Design review of a nanobody against a RidA family protein

The binder covered a patch of helices and neighbouring loops on a RidA family protein from an unclassified Chloroflexota bacterium. The helices offered small hydrophobic side chains among charged ones, while the loops were more polar. All structures and binding outcomes here were computed, and none was measured.

Target sequence: MITRQESRHVITGHESKLDGKPAYSSAVVAGGTIYLAGATSGRDAAGNVVGRGDIEAQTIAVFESLKSTLAATHATFADLTKITVLATKLEYRAKIGEVRSRYIPQPPPASTFMVVSSLADPEFLVEIEGIAVVSAKA

Starting nanobody: EVQLVESGGGLVQAGGSLRLFCAASGFTVSDHAMAWLRQAPGKRREWVALIFVMGYTFYADSVKDRFTISRDNAKNTVSLQMNSLKPEDTAIYFCARGWNIYDVLWGQGTQVTVSS

In silico complex, binder last:
């Protein structure tokens, strides 16, 4: 399988790997729509989950990751039209929402919040995916 | 031409303070998460401090309340203020772009040695 970085696909290097190749793109741009893979807090240099046990730290890291991916597609949080928030406990909703308000300007995107039994690593407490729309290039 | 150059390392007595600097060229530090890491002899490289684009900071438990990461956007630098230094803080300290190491740029590092 050939791995390459193209203008329509964003590969950050943080994606999980299959046979040494990224298993997914962090973003795909199609027809002015940007599809964002779900972001988690990620791992540090020693392989530890960033913000372990800390929902605020993990949510901040998620939004910082999404900000970076959006910037690579020449977009910002103002271009978001939809987000889906996956959390591992209902009690996290209030803090996730509070952090979200620090990053996403008014008017907010459409939103889904749901509680799941686990994310890809049980130490990830939150994962957020999204859709953004930008004008076509001139 | 993207480069990170660390400076400010040296020998200091336990309980002392030291300030490290990281000068960036080829990119704007305020557009990226920036980090300090360290590697002691015979140890794996470990994360020390992180500053996100929005200015939020996070620290490893071993340095919390003793170290402070900051950035100077006008000078395009990141710094690490290290107070109450202990012999176990002895390491080569690296500045990095990114908090997840897969695509990070690293400098050559600056040696910090804390004597008892």

Numbering is sequential along each chain and follows no antibody scheme. At the start, the binder's CDR2 lay across the target's helical residues A57, I60, A61, E64 and Y103. Its CDR3 reached target loop residues H14, S41, A45 and V50, and framework W47 rested against target D44. Every swap below is in the binder, and each candidate was built from and compared with the best design so far.

The first candidate combined Y56R and I101N. Y56 had packed against target I60, R102 and Y103 and hydrogen-bonded to R102, while I101 had touched target A45. I'd call the pair a predicted loser for binding. No reliable pose emerged, and both swaps were dropped. An arginine close to the target's R102 may have been repelled.

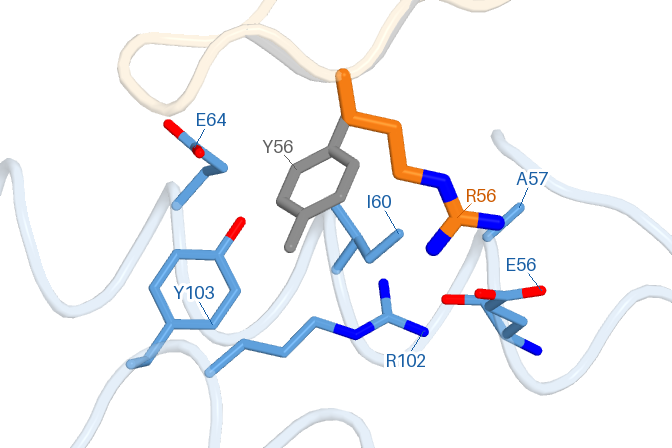
Y56R laid onto the earlier pose near target I60, R102 and Y103, with the old side chain gray, the new one orange and target residues blue. Here and below, any dashes link polar atoms that lie close in one sampled model; the text goes by what most predictions agree on, which may be fewer bonds.

Next came F52N and V53Q. F52 had covered target I60, A61 and E64, and V53 had touched K67 and bonded to E64 through its backbone. The predicted call was reduced binding. The model could not place this binder with confidence, perhaps because a small amide is a poor substitute for a ring over I60 and A61.

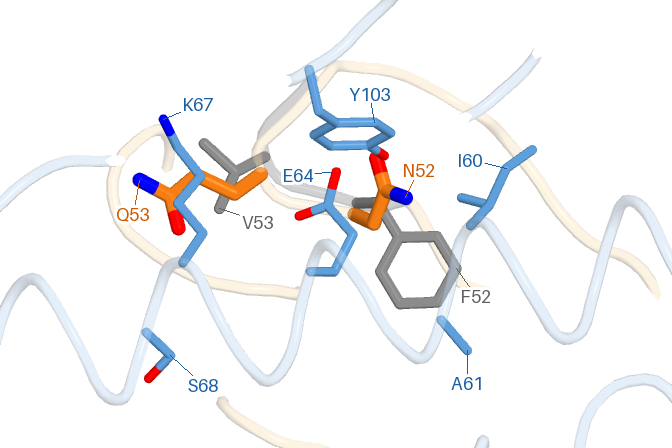
F52N and V53Q laid onto the earlier pose beside target I60, A61, E64 and K67.

W99Q and D103L changed CDR3. W99 had packed on target V50, E64 and S65 and bonded to the S41 backbone, while D103 had bonded to target H14. In this binder, the swaps lowered predicted binding, and the pose was again uncertain. Losing a broad ring, a polar partner for H14, or both could account for it.

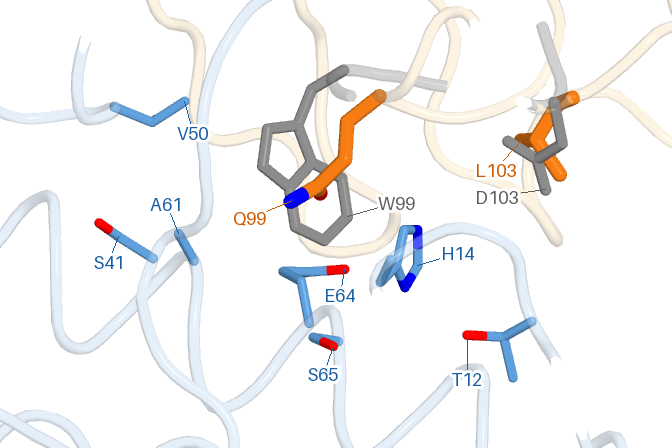
W99Q and D103L near target H14, S41, V50 and E64.

The fourth candidate carried F58L, N100L and I101E. F58 had touched target A57 and I60, N100 had touched H14, and I101 had touched A45. Modelled with the target, it appeared to be a stronger binder, and all three swaps were kept. L58 retained only A57, L100 reached G42 as well as H14, and E101 grazed R43, D44 and A45. Binder W47 gained a hydrogen bond to D44, and M54 picked up target R102. Binder Y56 moved from target R102 and Y103 toward E56. With so much rearranged, no single swap could take the credit.

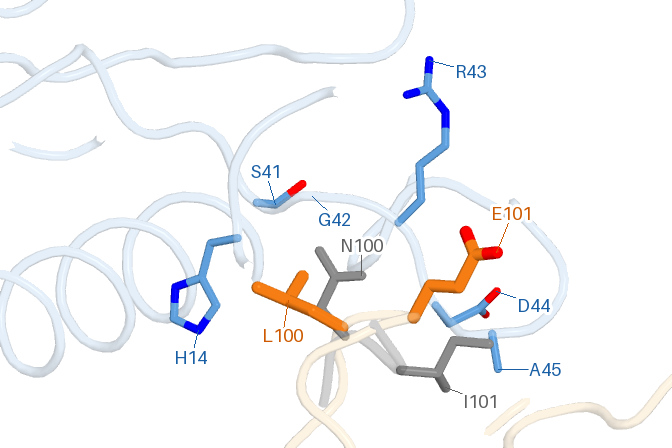
N100L and I101E beside target H14, G42, R43, D44 and A45.

M54I and L100G followed. M54 had lain against target I60, R102 and Y103, and L100 against H14 and G42. The pair was predicted to strengthen binding and was carried forward. I54 kept I60 and Y103 and made a backbone hydrogen bond to E64, while G100 bonded backbone to backbone with R43. Isoleucine may have suited the hydrophobic patch, or glycine may have let CDR3 settle closer.

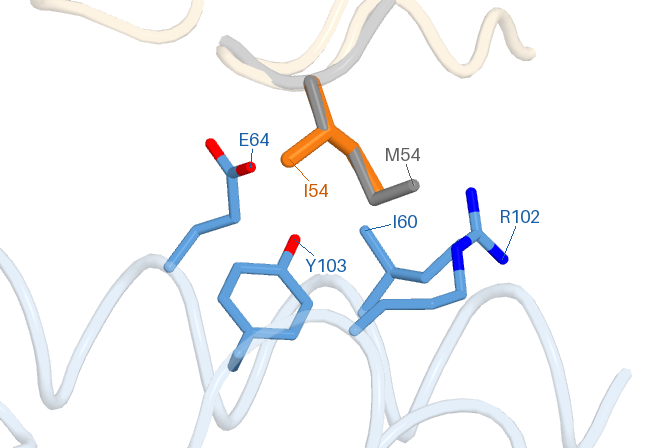
M54I among target I60, E64, R102 and Y103.

The sixth candidate made V53T, I54S and L58D. V53 and I54 had both bonded to target E64 through their backbones, I54 had packed on I60 and Y103, and L58 on A57. The computed verdict was strongly detrimental, with no dependable pose. Serine and aspartate probably stripped away hydrophobic cover, and the aspartate also brought negative charge toward the target's acidic D54 and E56.

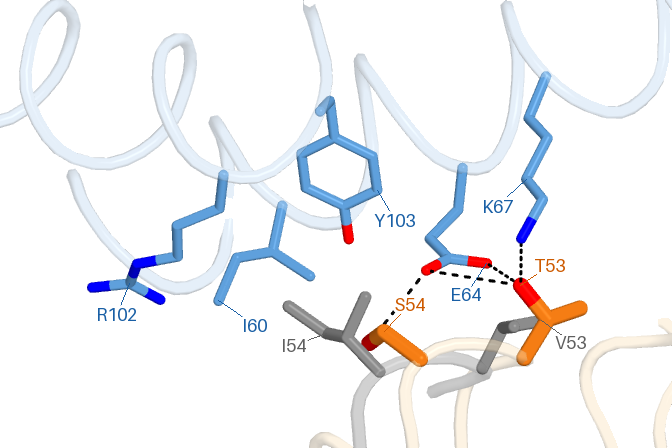
I54S and V53T near target I60, E64, K67 and Y103.

V53F, L58Q and W99L came next. V53 had sat against target E64 and L58 against A57, while W99 had spanned V50, A61 and E64 and bonded to S41. I'd call this set a heavy loser for predicted binding. No trustworthy pose was available to explain it, though added bulk at 53, polarity at 58 and the missing ring at 99 were all plausible causes.

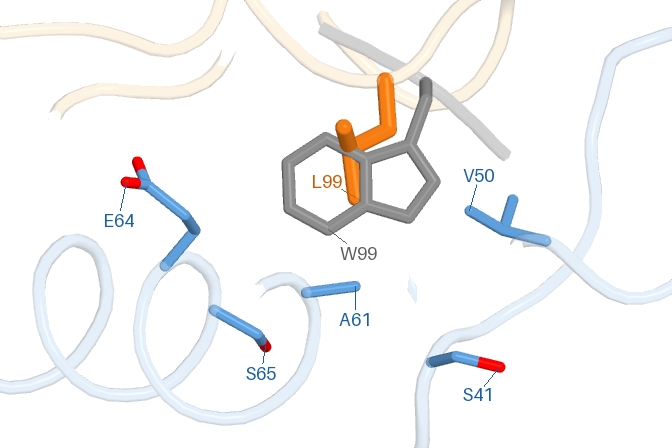
W99L near target S41, V50, A61 and E64.

The eighth candidate paired A33P with V53T. A33, in CDR1, had made no steady contact, and V53 had packed on target E64 and bonded to it through the backbone. The predicted call was greatly enhanced binding, and both swaps stayed. T53 preserved those contacts and added hydrogen bonds to E64 and K67, while P33 just brushed E64. Threonine is shaped like valine but has a hydroxyl, which probably suited this charged pair, and proline may have stiffened CDR1. The earlier loss involving V53T therefore likely came from its companions.

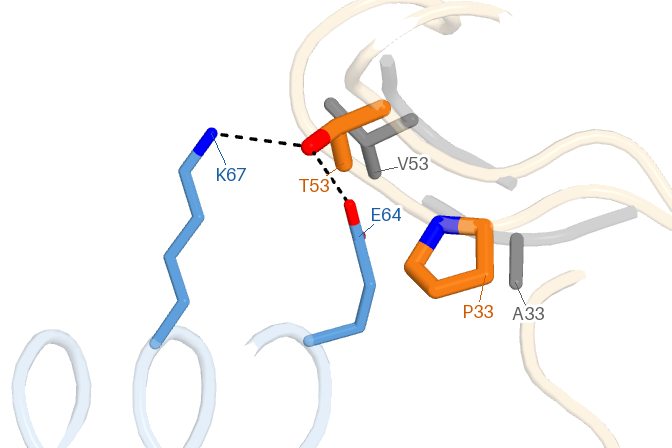
V53T and A33P beside target E64 and K67.

P33E, F52Y and G100N were then tried together. P33 had grazed target E64, F52 had covered I60, A61 and E64, and G100 had lightly touched R43, D44 and A45. These swaps reduced predicted binding. E33 found no steady partner, Y52 matched the old ring's contacts, and N100 bonded to H14 and the R43 backbone. The pose shifted, giving CDR3 new bonds to target S68 and T12, but binder L58 lost A57 and W99 lost S41 and A61. The added hydrogen bonds apparently did not repay the displaced contacts.

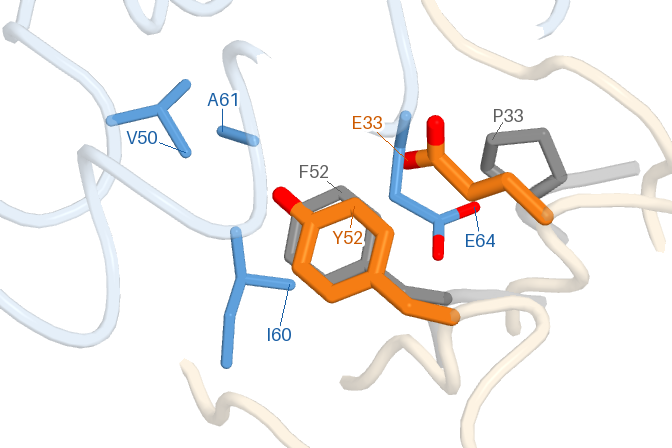
F52Y and P33E near target V50, I60, A61 and E64.

The tenth candidate made L58F and G100L, where L58 had touched target A57 and G100 had skimmed R43 through A45. In the modelled complex it seemed a weaker binder. F58 reached V50 and G51 as well as A57, and L100 packed on H14, G42 and R43. Both gained packing, so the contacts did not explain the loss.

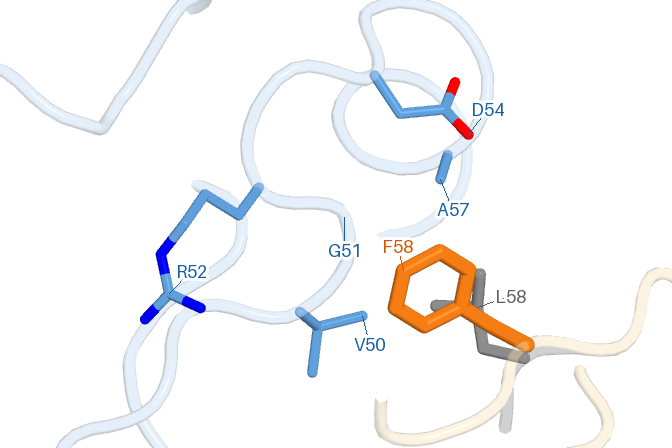
L58F near target V50, G51, D54 and A57.

W99F, G100L and Y102N reworked CDR3. W99 had bonded to target S41 and packed on V50, A61, E64 and S65. G100 had skimmed R43 through A45, and binder Y102 had rested on H14. The trio was predicted to strengthen binding and became the best design so far. F99 kept V50, A61 and E64 without the S41 bond, L100 packed on H14, G42 and R43, and N102 barely reached G13 and K17. A ring at 99 seemed to matter more than its hydrogen bond. Since G100L had now appeared in both a loss and a gain, its value probably depended on the accompanying swaps.

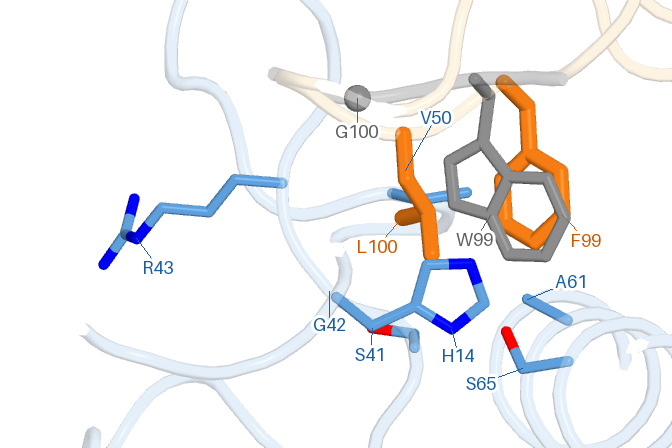
W99F and G100L near target H14, G42, R43, V50 and A61.

The twelfth candidate carried T53W, I54H and L58S. T53 had bonded to target E64 and K67, I54 had packed on I60 and Y103, and L58 on A57. The computed verdict was sharply detrimental, and the binder had no settled pose. Removing the hydroxyl at 53 while making two hydrophobic contacts polar likely undermined CDR2.

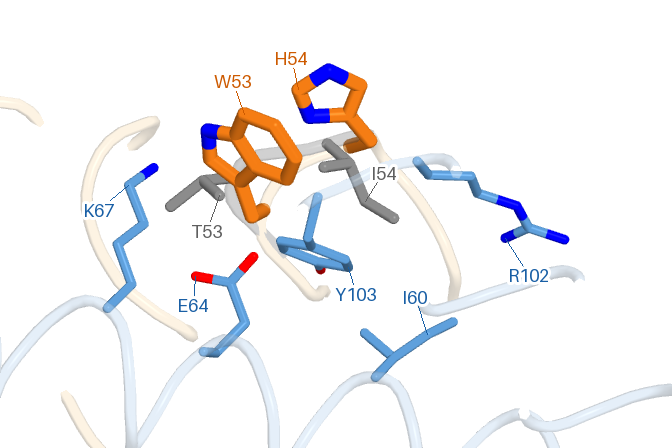
T53W and I54H near target I60, E64, K67 and Y103.

F99L and D103A followed. F99 had covered target V50, A61 and E64, and binder D103 had touched and bonded to H14. I'd call these a loser for predicted binding. L99 only grazed A61, A103 made no steady contact, and binder E101 lost its backbone bond to target R43. Leucine seemed unable to fill the ring's place, and alanine's side chain could not bond to histidine.

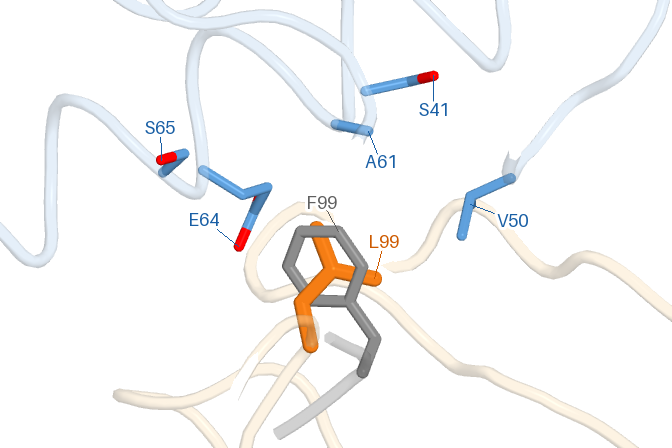
F99L near target V50, A61 and E64.

The next candidate combined F52Y, Y56N and L100I. F52 had packed on target I60, A61 and E64, Y56 on E56, A57 and I60, and L100 on H14, G42 and R43. The predicted call was much reduced binding. Y52 held the same contacts, N56 packed only on I60 while bonding to target R102, and I100 kept only H14. Thinner packing on both helix and loop was the likely cost.

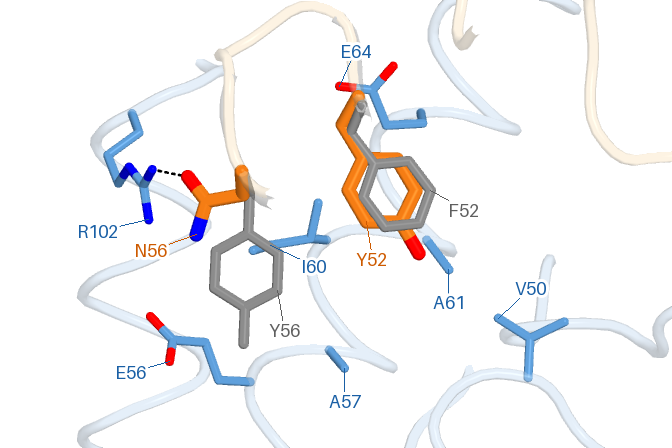
F52Y and Y56N near target E56, A57, I60, A61 and R102.

T53W, Y56V and E101K made up the fifteenth candidate. T53 had bonded to target E64 and K67, Y56 had covered E56, A57 and I60, and E101 had touched A45 and bonded to the R43 backbone. Together they lowered predicted binding. W53 kept its backbone bond and packed on target K67 and Y103, but lost the hydroxyl's bonds. V56 touched only I60, while K101 reproduced the glutamate's contacts. Binder I54 gained a backbone bond to E64 and W106 reached A45, apparently too little to offset the CDR2 losses.

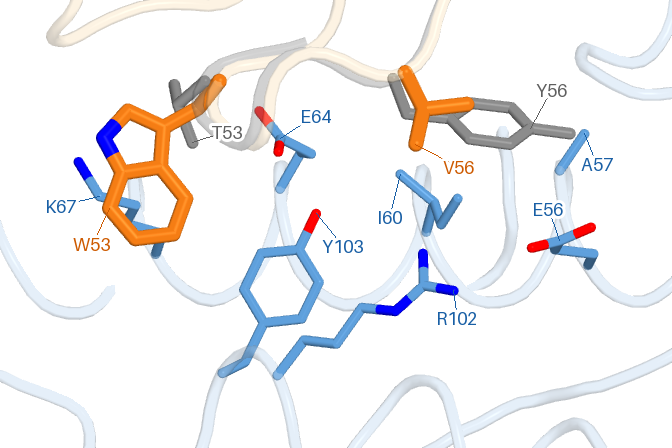
T53W and Y56V near target A57, I60, E64, K67 and Y103.

The best design overall was the eleventh candidate, which differed from the start by A33P, V53T, M54I, F58L, W99F, N100L, I101E and Y102N. It was predicted to bind far better than the starting nanobody, with a confidently modelled interface.

Final nanobody: EVQLVESGGGLVQAGGSLRLFCAASGFTVSDHPMAWLRQAPGKRREWVALIFTIGYTLYADSVKDRFTISRDNAKNTVSLQMNSLKPEDTAIYFCARGFLENDVLWGQGTQVTVSS

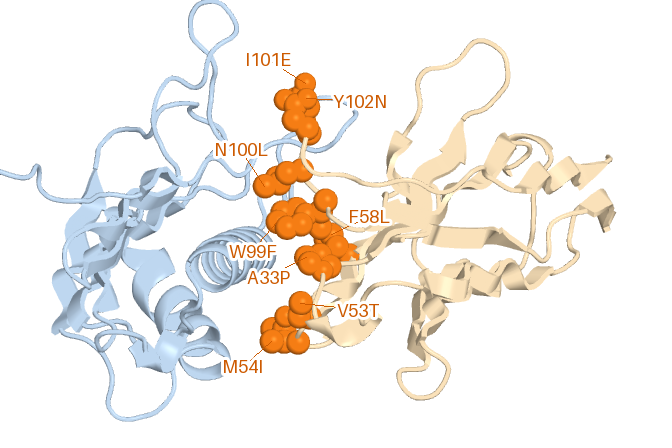
The whole final complex, with the target pale blue, the binder pale orange and the side chains that differ from the start as orange spheres.

No swap was tested alone, so the lessons rest on combinations. On the target's helices, the predictions favored hydrophobic cover: binder F52 over I60 and A61, I54 against I60 and Y103, Y56 across E56, A57 and I60, and L58 on A57. They favored an aromatic ring at binder 99 over V50 and A61, and a small hydroxyl at 53 for E64 and K67, alongside proline at 33. On the target's loops, they favored binder D103 bonding to H14, W47 bonding to D44, and a CDR3 backbone bond to R43, with either leucine or glycine workable at 100. They disfavored combinations that put polar side chains at 52, 54 or 58, bulky rings at 53, or non-aromatic residues at 56 or 99.